Side-chain preferences of a minibinder against beta-ribofuranosylaminobenzene 5'-phosphate synthase

The site considered here, on beta-ribofuranosylaminobenzene 5'-phosphate synthase from Euryarchaeota, poses a problem of mixed chemistry. Its largely helical surface sets a few leucines and isoleucines among lysines, acids and small polar groups, so a binder must cover nonpolar patches without depriving their neighbors of hydrogen bonds.

Target sequence: MIIKTPSRLHMTLIDLNGEYGRLDGGIGLTIAKPNLVLKGEPSKGNISVDFNSHITDKNIRDTCNEKILSSASKLLSYYGIKRGFHFTVEEFYPPHSGLGSGTQISLATAKLIHEHLKKDQYASKLDNFDSEISISNLGKIIGRGGTSGIGIFSFEHGGFIIDGGHSLKEKKSFSPSSASTAKPPSLIGTYNFPKEWDIVIAIPNADTSVTGMKELDLFKKYCPVPKRDVEKLSHLILMNLLPFLLEKDIESFGNVINHIQNLGFKKVEIDLQPEKVKSLMAKMHEAGAYGVGMSSFGPTVYAITCENTTEVYNSAKEAIGNDGIVFITKAQNHGYELQE

Starting minibinder, 94 residues: GEEEKEKYIRKLYALFYQQMAAIVDSLPNDDDNSDDLARDAATYQTFLSGLSRFIDFAEAHKDDGLTNEQLYDAMEAFFNAARQEAEDKGLIPG

Folding the sequences together gives this model.
């Protein structure tokens, strides 16, 4: 059984202030490339992980091993059973790219196991087995979605995503998903992204010396963000960004994306980047991108393009040189794909 | 009954997993640190091997009339052996 997942852009968190009774929330976009492709079959032994021969990067292999074992162990613990599985990672994301790899591999593992357990004569009859379990509930079991739901909703639905965050009654602190035990947030909606629009992705090579502070410490240091920024961001998303998307107004949509980079926690994330990342964003904008943003903590930069895609691609390629990768992709308006 | 014993054994499997997760979650983990990820993966594998040995024990003795207390003590023995193995490998602190 083989599962193929999209990747996602995390465009911004919405409310890291909390004055009105909610935290987090976010907007994001499901993109068709790069992909995770994961094969999983029942086995007699424990859980084992193999890789296609072209996957030689130590960071990719260690990430996949840990995430697969963690996800599988949490799901099997939930059912109180022991089953063996052999996983093969056939395709994976570039390392340190901010494209949602951790959530995608974790959900892919859980989904593959779930689908095999549906066919299992013993497991499918357990009192706590739900053959129609939601992706959100799988995410809860394996510990994903404690801050952002964009990865979960990209896996399940695809498209442009608005997640509604968490009530302060459930979650009381500013924290990244790795440090949050909150259940996955409510989904506000998913929307088709225009097929005519291109997305130029630029991934500069990471420099760990520049990002030496852990994500939790950044939340502790820079939150709460100004209430005024949260209010303006919320207004722009509801009254400008989403309507312009629905109307397919790329210039106006792009202008809102550009404004967002200077608001709230996204401004903090951008300010922490080295000058080479900020310069890359400026050059893509100058080359004709309608909107330029950074996915999550970066360093991945995205540009919303159409008629000017080649110019933006060439500008990004020139700016990065041999110090990263650049490619063109599209949004994906559907979630994962599963093959027997 | 056999059904009640099976339900109890499932509780022991869940407890083994929970104790393993507690140990791994207590370790410093940085998703950007490949050595931390490799250590955690090896720790999971060590404990999963221990669980397999407990399952083999329970299956080998299924007709021996073991009490729930005896099964619990066996589960703890296999868990502690796996913990010791992980400590000996330097995967977790002593």
């Amino acid at each position: 059984m083989i599962i193929k997942t999209p990747s996602r852009l995390h465009m911004t968190l919405i409310d890291l202030n909390g004055e009105y009774g909610r935290l987090d929330g976010g907007i994001g976009l499901t993109i068709a490339k790069p992909n995770l492709v994961l094969k999983g079959e029942p086995s007699k032994g424990n859980i084992s992980v193999d890789f296609n021969s072209h996957i030689t990067d130590k960071n990719i292999r260690d990430t996949c091993n840990e995430k697969i074992l963690s996800s599988a162990s949490k799901l099997l613990s939930y059912y109180g059973i022991k089953r063996g599985f052999h996983f093969t990672v056939e395709e994976f994301y570039p390392p340190h790219s901010g494209l949602g790899s951790g959530t995608q591999i974790s959900l892919a593992t859980a989904k593959l196991i779930h689908e095999h357990l549906k066919k299992d004569q013993y497991a499918s009859k357990l009192d706590n087995f739900d053959s129609e379990i939601s992706i959100s509930n799988l995410g809860k079991i394996i510990g994903r979605g404690g801050t952002s739901g964009i990865g979960i909703f990209s896996f399940e639905h695809g498209g442009f995503i608005i997640d509604g965050g968490h009530s302060l009654k459930e979650k009381k602190s500013f924290s990244p998903s790795s440090a949050s035990t909150a259940k996955p947030p409510s989904l506000i909606g998913t929307y088709n992204f225009p097929k005519e629009w291109d997305i130029v992705i630029a991934i500069p090579n990471a420099d760990t010396s520049v990002t030496g502070m852990k994500e939790l410490d950044l939340f502790k240091k820079y939150c709460p963000v100004p209430k005024r920024d949260v209010e303006k961001l919320s207004h722009l998303i509801l009254m400008n960004l989403l309507p312009f998307l629905l109307e397919k107004d790329i210039e106006s949509f792009g202008n809102v994306i550009n404004h967002i980079q200077n608001l709230g926690f996204k401004k903090v994330e951008i300010d922490l980047q080295p000058e080479k990342v900020k310069s890359l964003m400026a050059k893509m904008h100058e080359a004709g991108a309608y909107g330029v943003g950074m996915s999550s903590f970066g360093p991945t930069v995205y540009a919303i393009t159409c008629e000017n895609t080649t110019e933006v691609y060439n500008s990004a390629k020139e700016a990065i040189g041999n110090d990263g990768i650049v490619f063109i992709t599209k949004a994906q308006n559907h979630g994962y794909e599963l093959q027997e | 009954g056999e059904e009640e014993k099976e339900k109890y054994i499932r509780k022991l499997y869940a407890l083994f997993y929970q104790q393993m997760a507690a140990i791994v979650d207590s370790l410093p983990n940085d998703d950007d640190n490949s050595d931390d990820l490799a250590r955690d993966a090896a720790t999971y594998q060590t404990f999963l091997s221990g669980l397999s040995r407990f399952i083999d024990f329970a299956e080998a003795h299924k007709d021996d009339g073991l009490t729930n207390e005896q099964l619990y003590d066996a589960m703890e023995a296999f868990f502690n052996a796996a913990r010791q193995e992980a400590e000996d490998k330097g995967l977790i602190p002593g």

All structures and outcomes below are computed predictions, and none has been measured. Each variant is built on the running best, initially the starting design, and compared with it.

Model output for A41Y, in binder helix 2, indicates impaired binding. Ala41 rests against target Asn65. Tyrosine also reaches target Leu69, as does binder Leu48, while binder Gln45 loses both its contact with that leucine and its hydrogen bond to the backbone of target Ile47. The ring may crowd out a useful neighbor, and alanine stays.

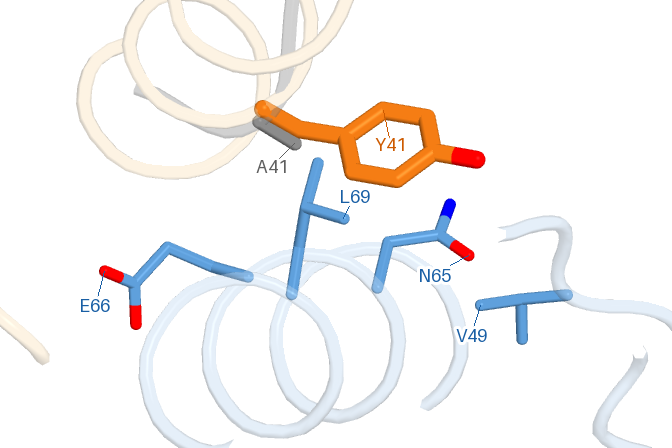
A41Y, with the old side chain in gray, the new one in orange, and target Val49, Asn65, Glu66 and Leu69 in blue. Dashes in these pictures mark polar contacts in a single prediction; the text counts only contacts that most of the models share.

The predicted affinity of the Y13Q variant comes out about even with the running best. At this helix 1 position, both side chains lie against target Gly80 and Ile81. Glutamine adds a hydrogen bond to the backbone of target Lys82, but binder Ile55 loses contact with that lysine. The changes may offset each other, and Tyr13 is retained.

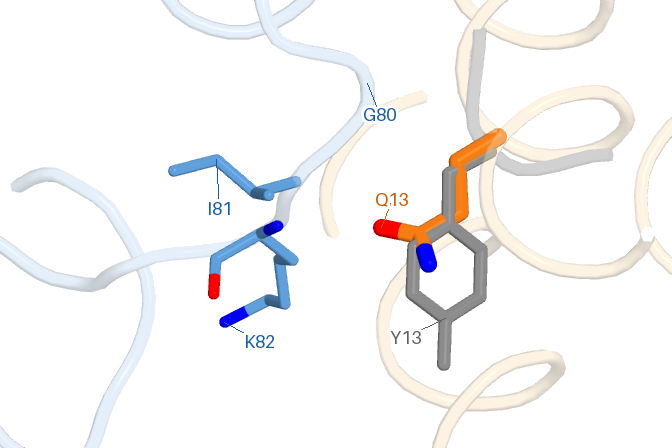
Y13Q beside target Gly80, Ile81 and Lys82.

Q45W is predicted to be strongly unfavorable. Gln45, in helix 2, hydrogen-bonds to the backbone of target Ile47 and touches target Leu69. The variant cannot be placed reliably on the target, so its contacts are unknown. A bulky, rigid indole plausibly fails to fit where the flexible amide does, and the edit is dropped.

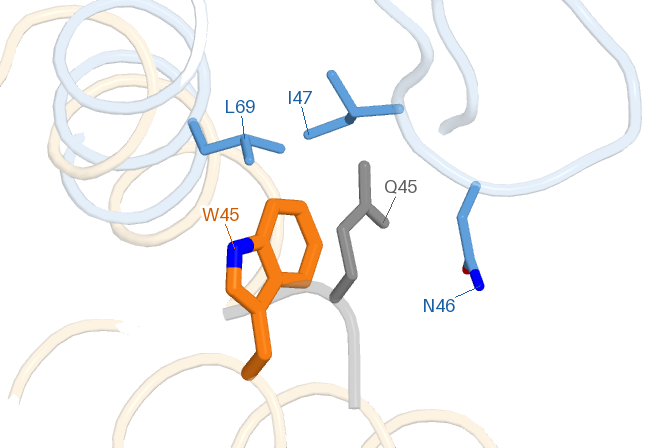
Q45W laid onto the earlier design's pose, with target Asn46, Ile47 and Leu69.

The variant combining E6R and S34R shows far poorer predicted binding. Glu6, in helix 1, hydrogen-bonds to target Tyr122, and Ser34, in helix 2, to target Lys58, Asn59 and Asp62. No dependable bound structure emerges with the arginines. The charge reversal, the added bulk or both could be responsible, and neither edit is kept.

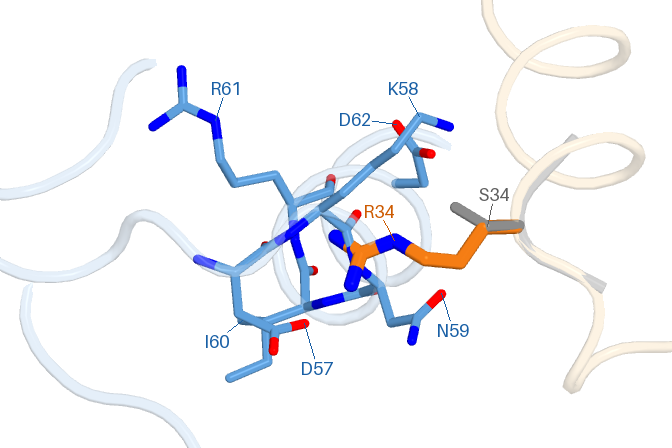
S34R laid onto the earlier design's pose, with target Asp57 through Asp62.

For A21I, the model gives improved binding. Ala21, in helix 1, has no consistent contact with the target, whereas isoleucine reaches target Ser73 and Lys74. The larger nonpolar group probably covers surface that a methyl leaves open, perhaps including the hydrocarbon part of the lysine. Although binder Leu51 loses contact with target Lys82, this variant becomes the running best.

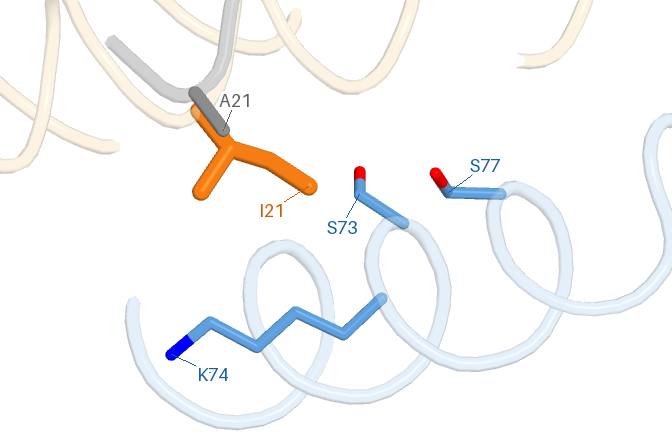
A21I beside target Ser73, Lys74 and Ser77.

Set against the new running best, the computed affinity of S34F comes out behind. Serine here hydrogen-bonds to target Lys58 and Asp62. Phenylalanine instead leans on target Asn59 and His96, and the salt bridge from binder Asp35 to target Lys58 disappears. Packing seems a poor substitute for polar bonds in this charged patch, so Ser34 stays.

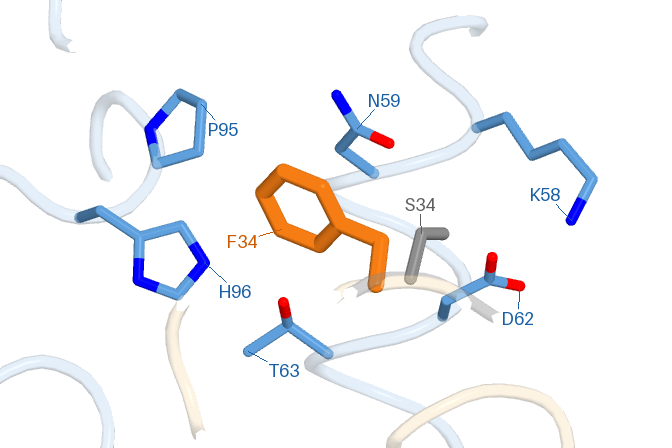
S34F among target Lys58, Asn59, Asp62 and His96.

S49L is modelled as highly unfavorable. Ser49, in helix 2, only grazes target Asn46 in the running best, yet the leucine variant yields no trustworthy complex. So light a contact does not explain so large a loss. Serine is retained.

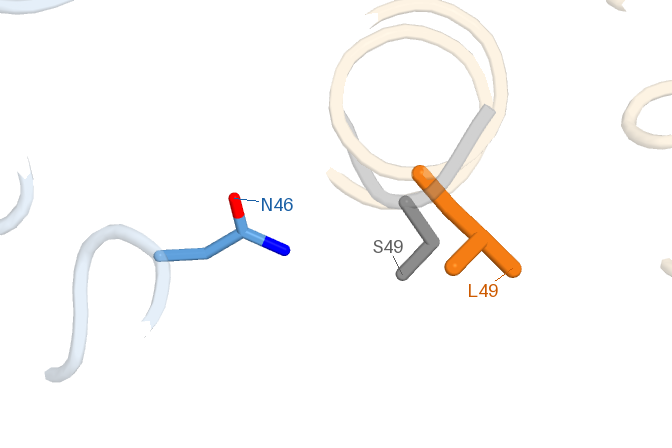
S49L laid onto the earlier design's pose, with target Asn46.

The R10S variant shows essentially unchanged binding in the model. Arg10, in helix 1, hydrogen-bonds to the backbone of target Tyr79 and lies along target Gly80, Tyr122 and Leu126. Serine makes only a hydrogen bond to the Gly80 backbone, while binder Leu51 regains target Lys82. The long side chain appears dispensable, but the edit is not carried forward.

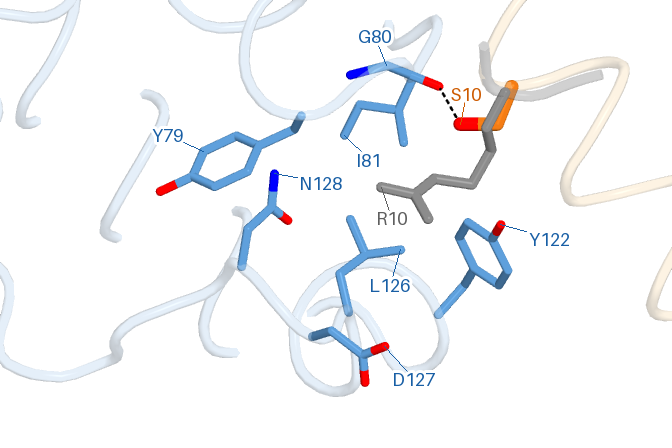
R10S near target Tyr79, Gly80, Tyr122 and Leu126.

Model output for L48D indicates roughly unaltered binding. Leu48, in helix 2, only brushes the target. Aspartate contacts target Asn46, hydrogen-bonds to the backbone of target Ile47 and forms a salt bridge with target Lys82. Among other shifts, binder Gln45 loses its own bond to Ile47, and binder Ile21 leaves target Ser73. These losses and the cost of desolvating a carboxylate may cancel the gains. Leu48 stays.

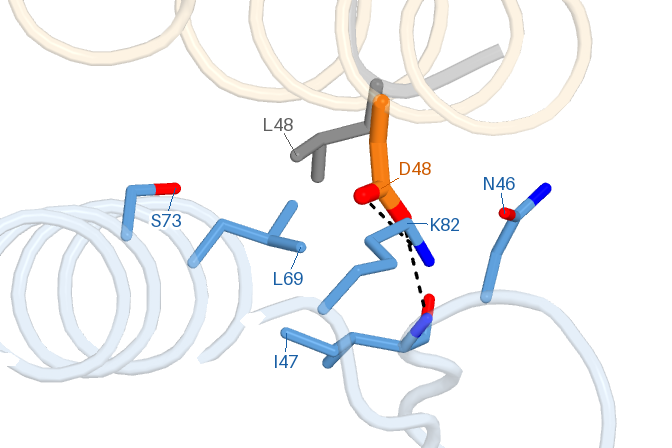
L48D with target Asn46, Ile47, Leu69, Ser73 and Lys82.

The expected affinity of the Y17L variant comes out about level. Tyr17, in helix 1, covers target Ser73, Leu76 and Ser77 and hydrogen-bonds to the backbone of target Ile81. Leucine keeps only the Leu76 and Ser77 contacts, and binder Tyr13 loses target Gly80. The retained packing may be what matters most here. The running best keeps tyrosine.

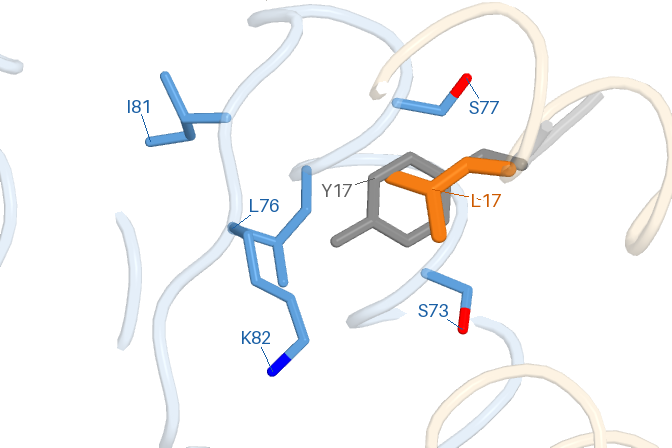
Y17L beside target Ser73, Leu76, Ser77 and Ile81.

A58I and E87I together are predicted to be favorable. Neither position, in helices 2 and 3 respectively, engages the target steadily before or after. Elsewhere, binder Ser34 gains a hydrogen bond to target Asn59, and binder Leu51 contacts target Lys82. An indirect effect through the binder's own packing is possible, but the edits cannot be separated. Both are carried forward.

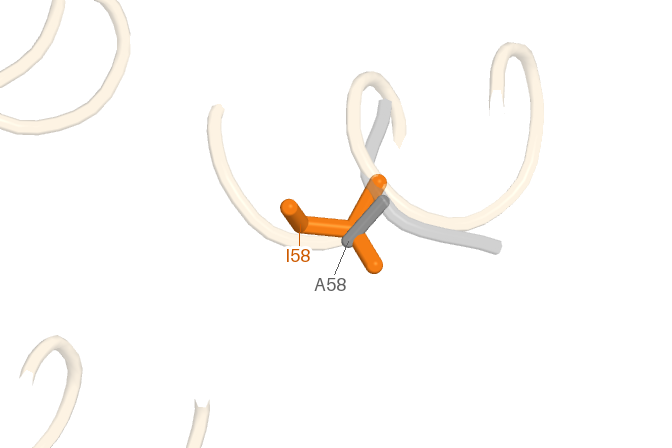
A58I, with no target residue close enough to be drawn.

The R10Y variant shows poorer computed binding. Tyrosine gives up arginine's backbone hydrogen bond and packing, merely skimming target Gly80, and binder Tyr17 loses target Ser73. Since serine is tolerated in the earlier variant, the missing hydrogen bond or an awkward ring is a likelier cause than the lost charge. Arg10 stays.

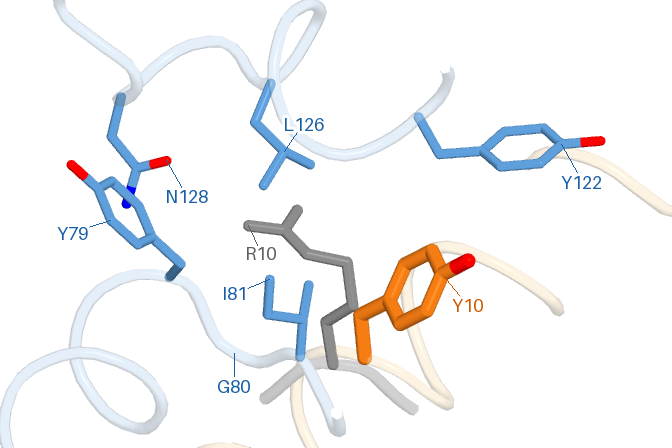
R10Y near target Tyr79, Gly80, Tyr122 and Leu126.

For D32S with Y44L, the model gives impaired binding. In the binder's loop, Asp32 hydrogen-bonds to target His96, which serine scarcely reaches. In helix 2, leucine preserves Tyr44's packing against target Leu69 and Ser70, but loses the hydrogen bond to that serine and the contact with target Ser73. Binder Leu51 also parts from target Lys82. Either lost hydrogen bond could matter, and both edits are set aside.

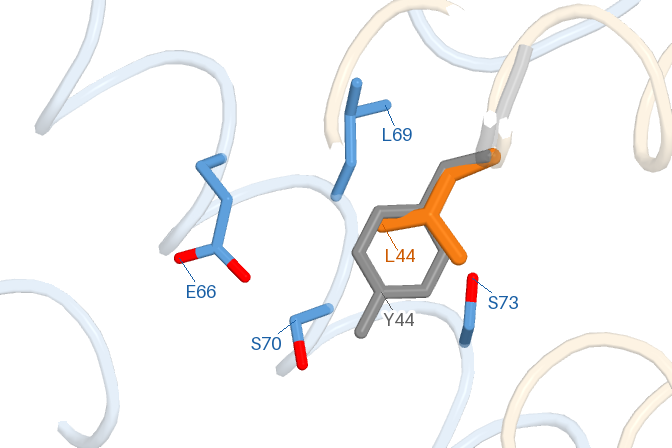
Y44L beside target Glu66, Leu69, Ser70 and Ser73.

The predicted affinity of the L37V variant falls behind the running best. Leu37, in helix 2, spans target Asp62, Thr63 and Glu66, and the shorter valine misses the threonine. Salt bridges from binder Asp31 to target Lys67 and from binder Asp35 to target Lys58 also vanish. Leucine's reach may help seat this part of the binder, and it is retained.

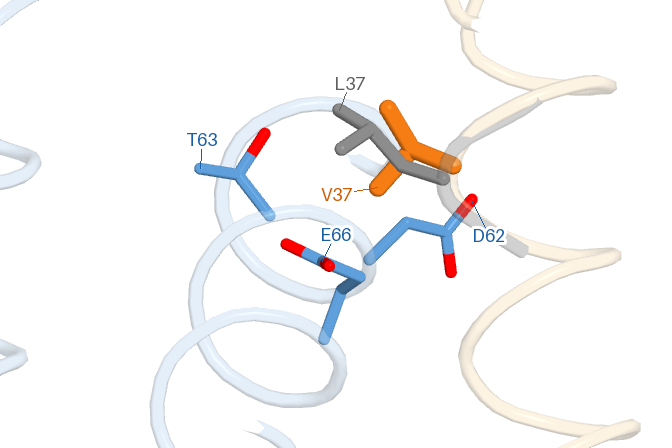
L37V against target Asp62, Thr63 and Glu66.

D30H combined with A41Y is computed to be strongly unfavorable. Binder loop position 30 makes no stable target contact with either side chain. Tyr41 again adds target Leu69 to alanine's contact with Asn65, and binder Asp31 loses its salt bridge to target Lys67. The setback exceeds that of A41Y alone, so His30 may contribute, although the background design also differs. Neither edit is kept.

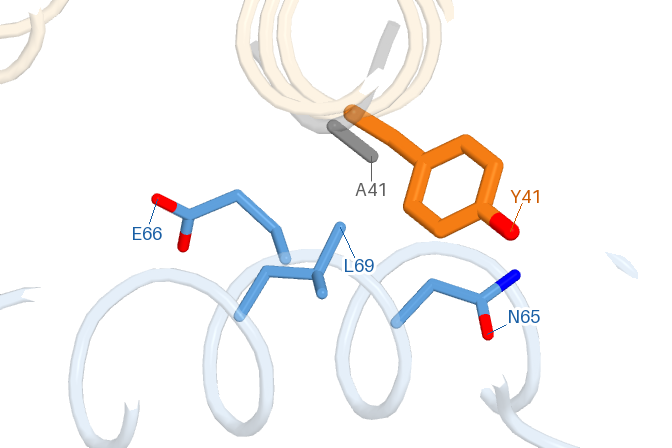
A41Y beside target Asn65, Glu66 and Leu69.

The I55A variant shows better predicted binding. Both side chains at this helix 2 position touch target Lys82, but with alanine, binder Tyr13 gains contacts with target Ile81 and Lys82. Less bulk may let helix 1 settle against the target, apparently outweighing a new approach of binder Asp31 to the similarly charged target Glu66. The edit is kept.

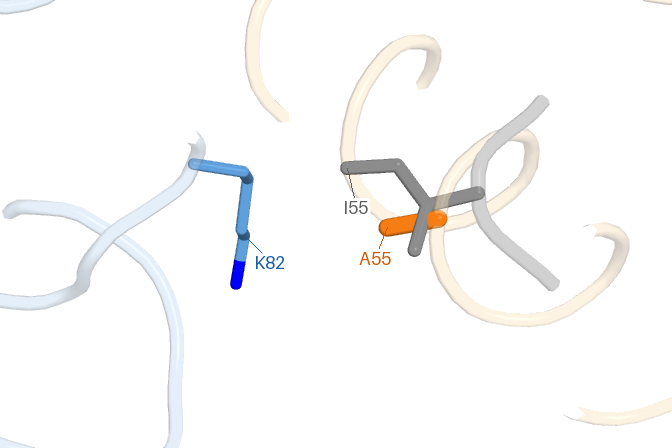
I55A beside target Lys82.

The best design overall carries A21I, I55A, A58I and E87I. It is predicted to bind far better than the start, with a confidently modelled interface.

Final sequence: GEEEKEKYIRKLYALFYQQMIAIVDSLPNDDDNSDDLARDAATYQTFLSGLSRFADFIEAHKDDGLTNEQLYDAMEAFFNAARQEAIDKGLIPG

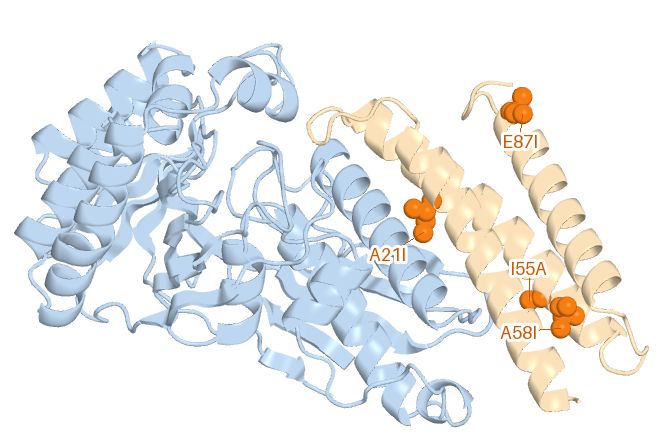
The final complex, with the target in pale blue, the binder in pale orange and side chains that differ from the start as orange spheres.

The predictions favor a binder that meets this target with helices 1 and 2 and the loop between them. On helix 1, they prefer isoleucine to alanine at position 21, against target Ser73 and Lys74. They accept tyrosine or leucine at 17, tyrosine or glutamine at 13, and a hydrogen-bonding arginine or serine at 10. On helix 2, they favor a small polar Ser34, the reach of Leu37, a Gln45 that bonds to the target backbone, serine at 49, and compact alanines at 41 and 55.

Binder Asp32 and Tyr44 are supported only as a pair, as are Ile58 and Ile87 away from the interface. Salt bridges from binder Asp31 and Asp35 to target Lys67 and Lys58 appear worth preserving. The predictions disfavor aromatic rings at binder positions 10, 34, 41 and 45, leucine at 49, and a shorter, beta-branched side chain at 37.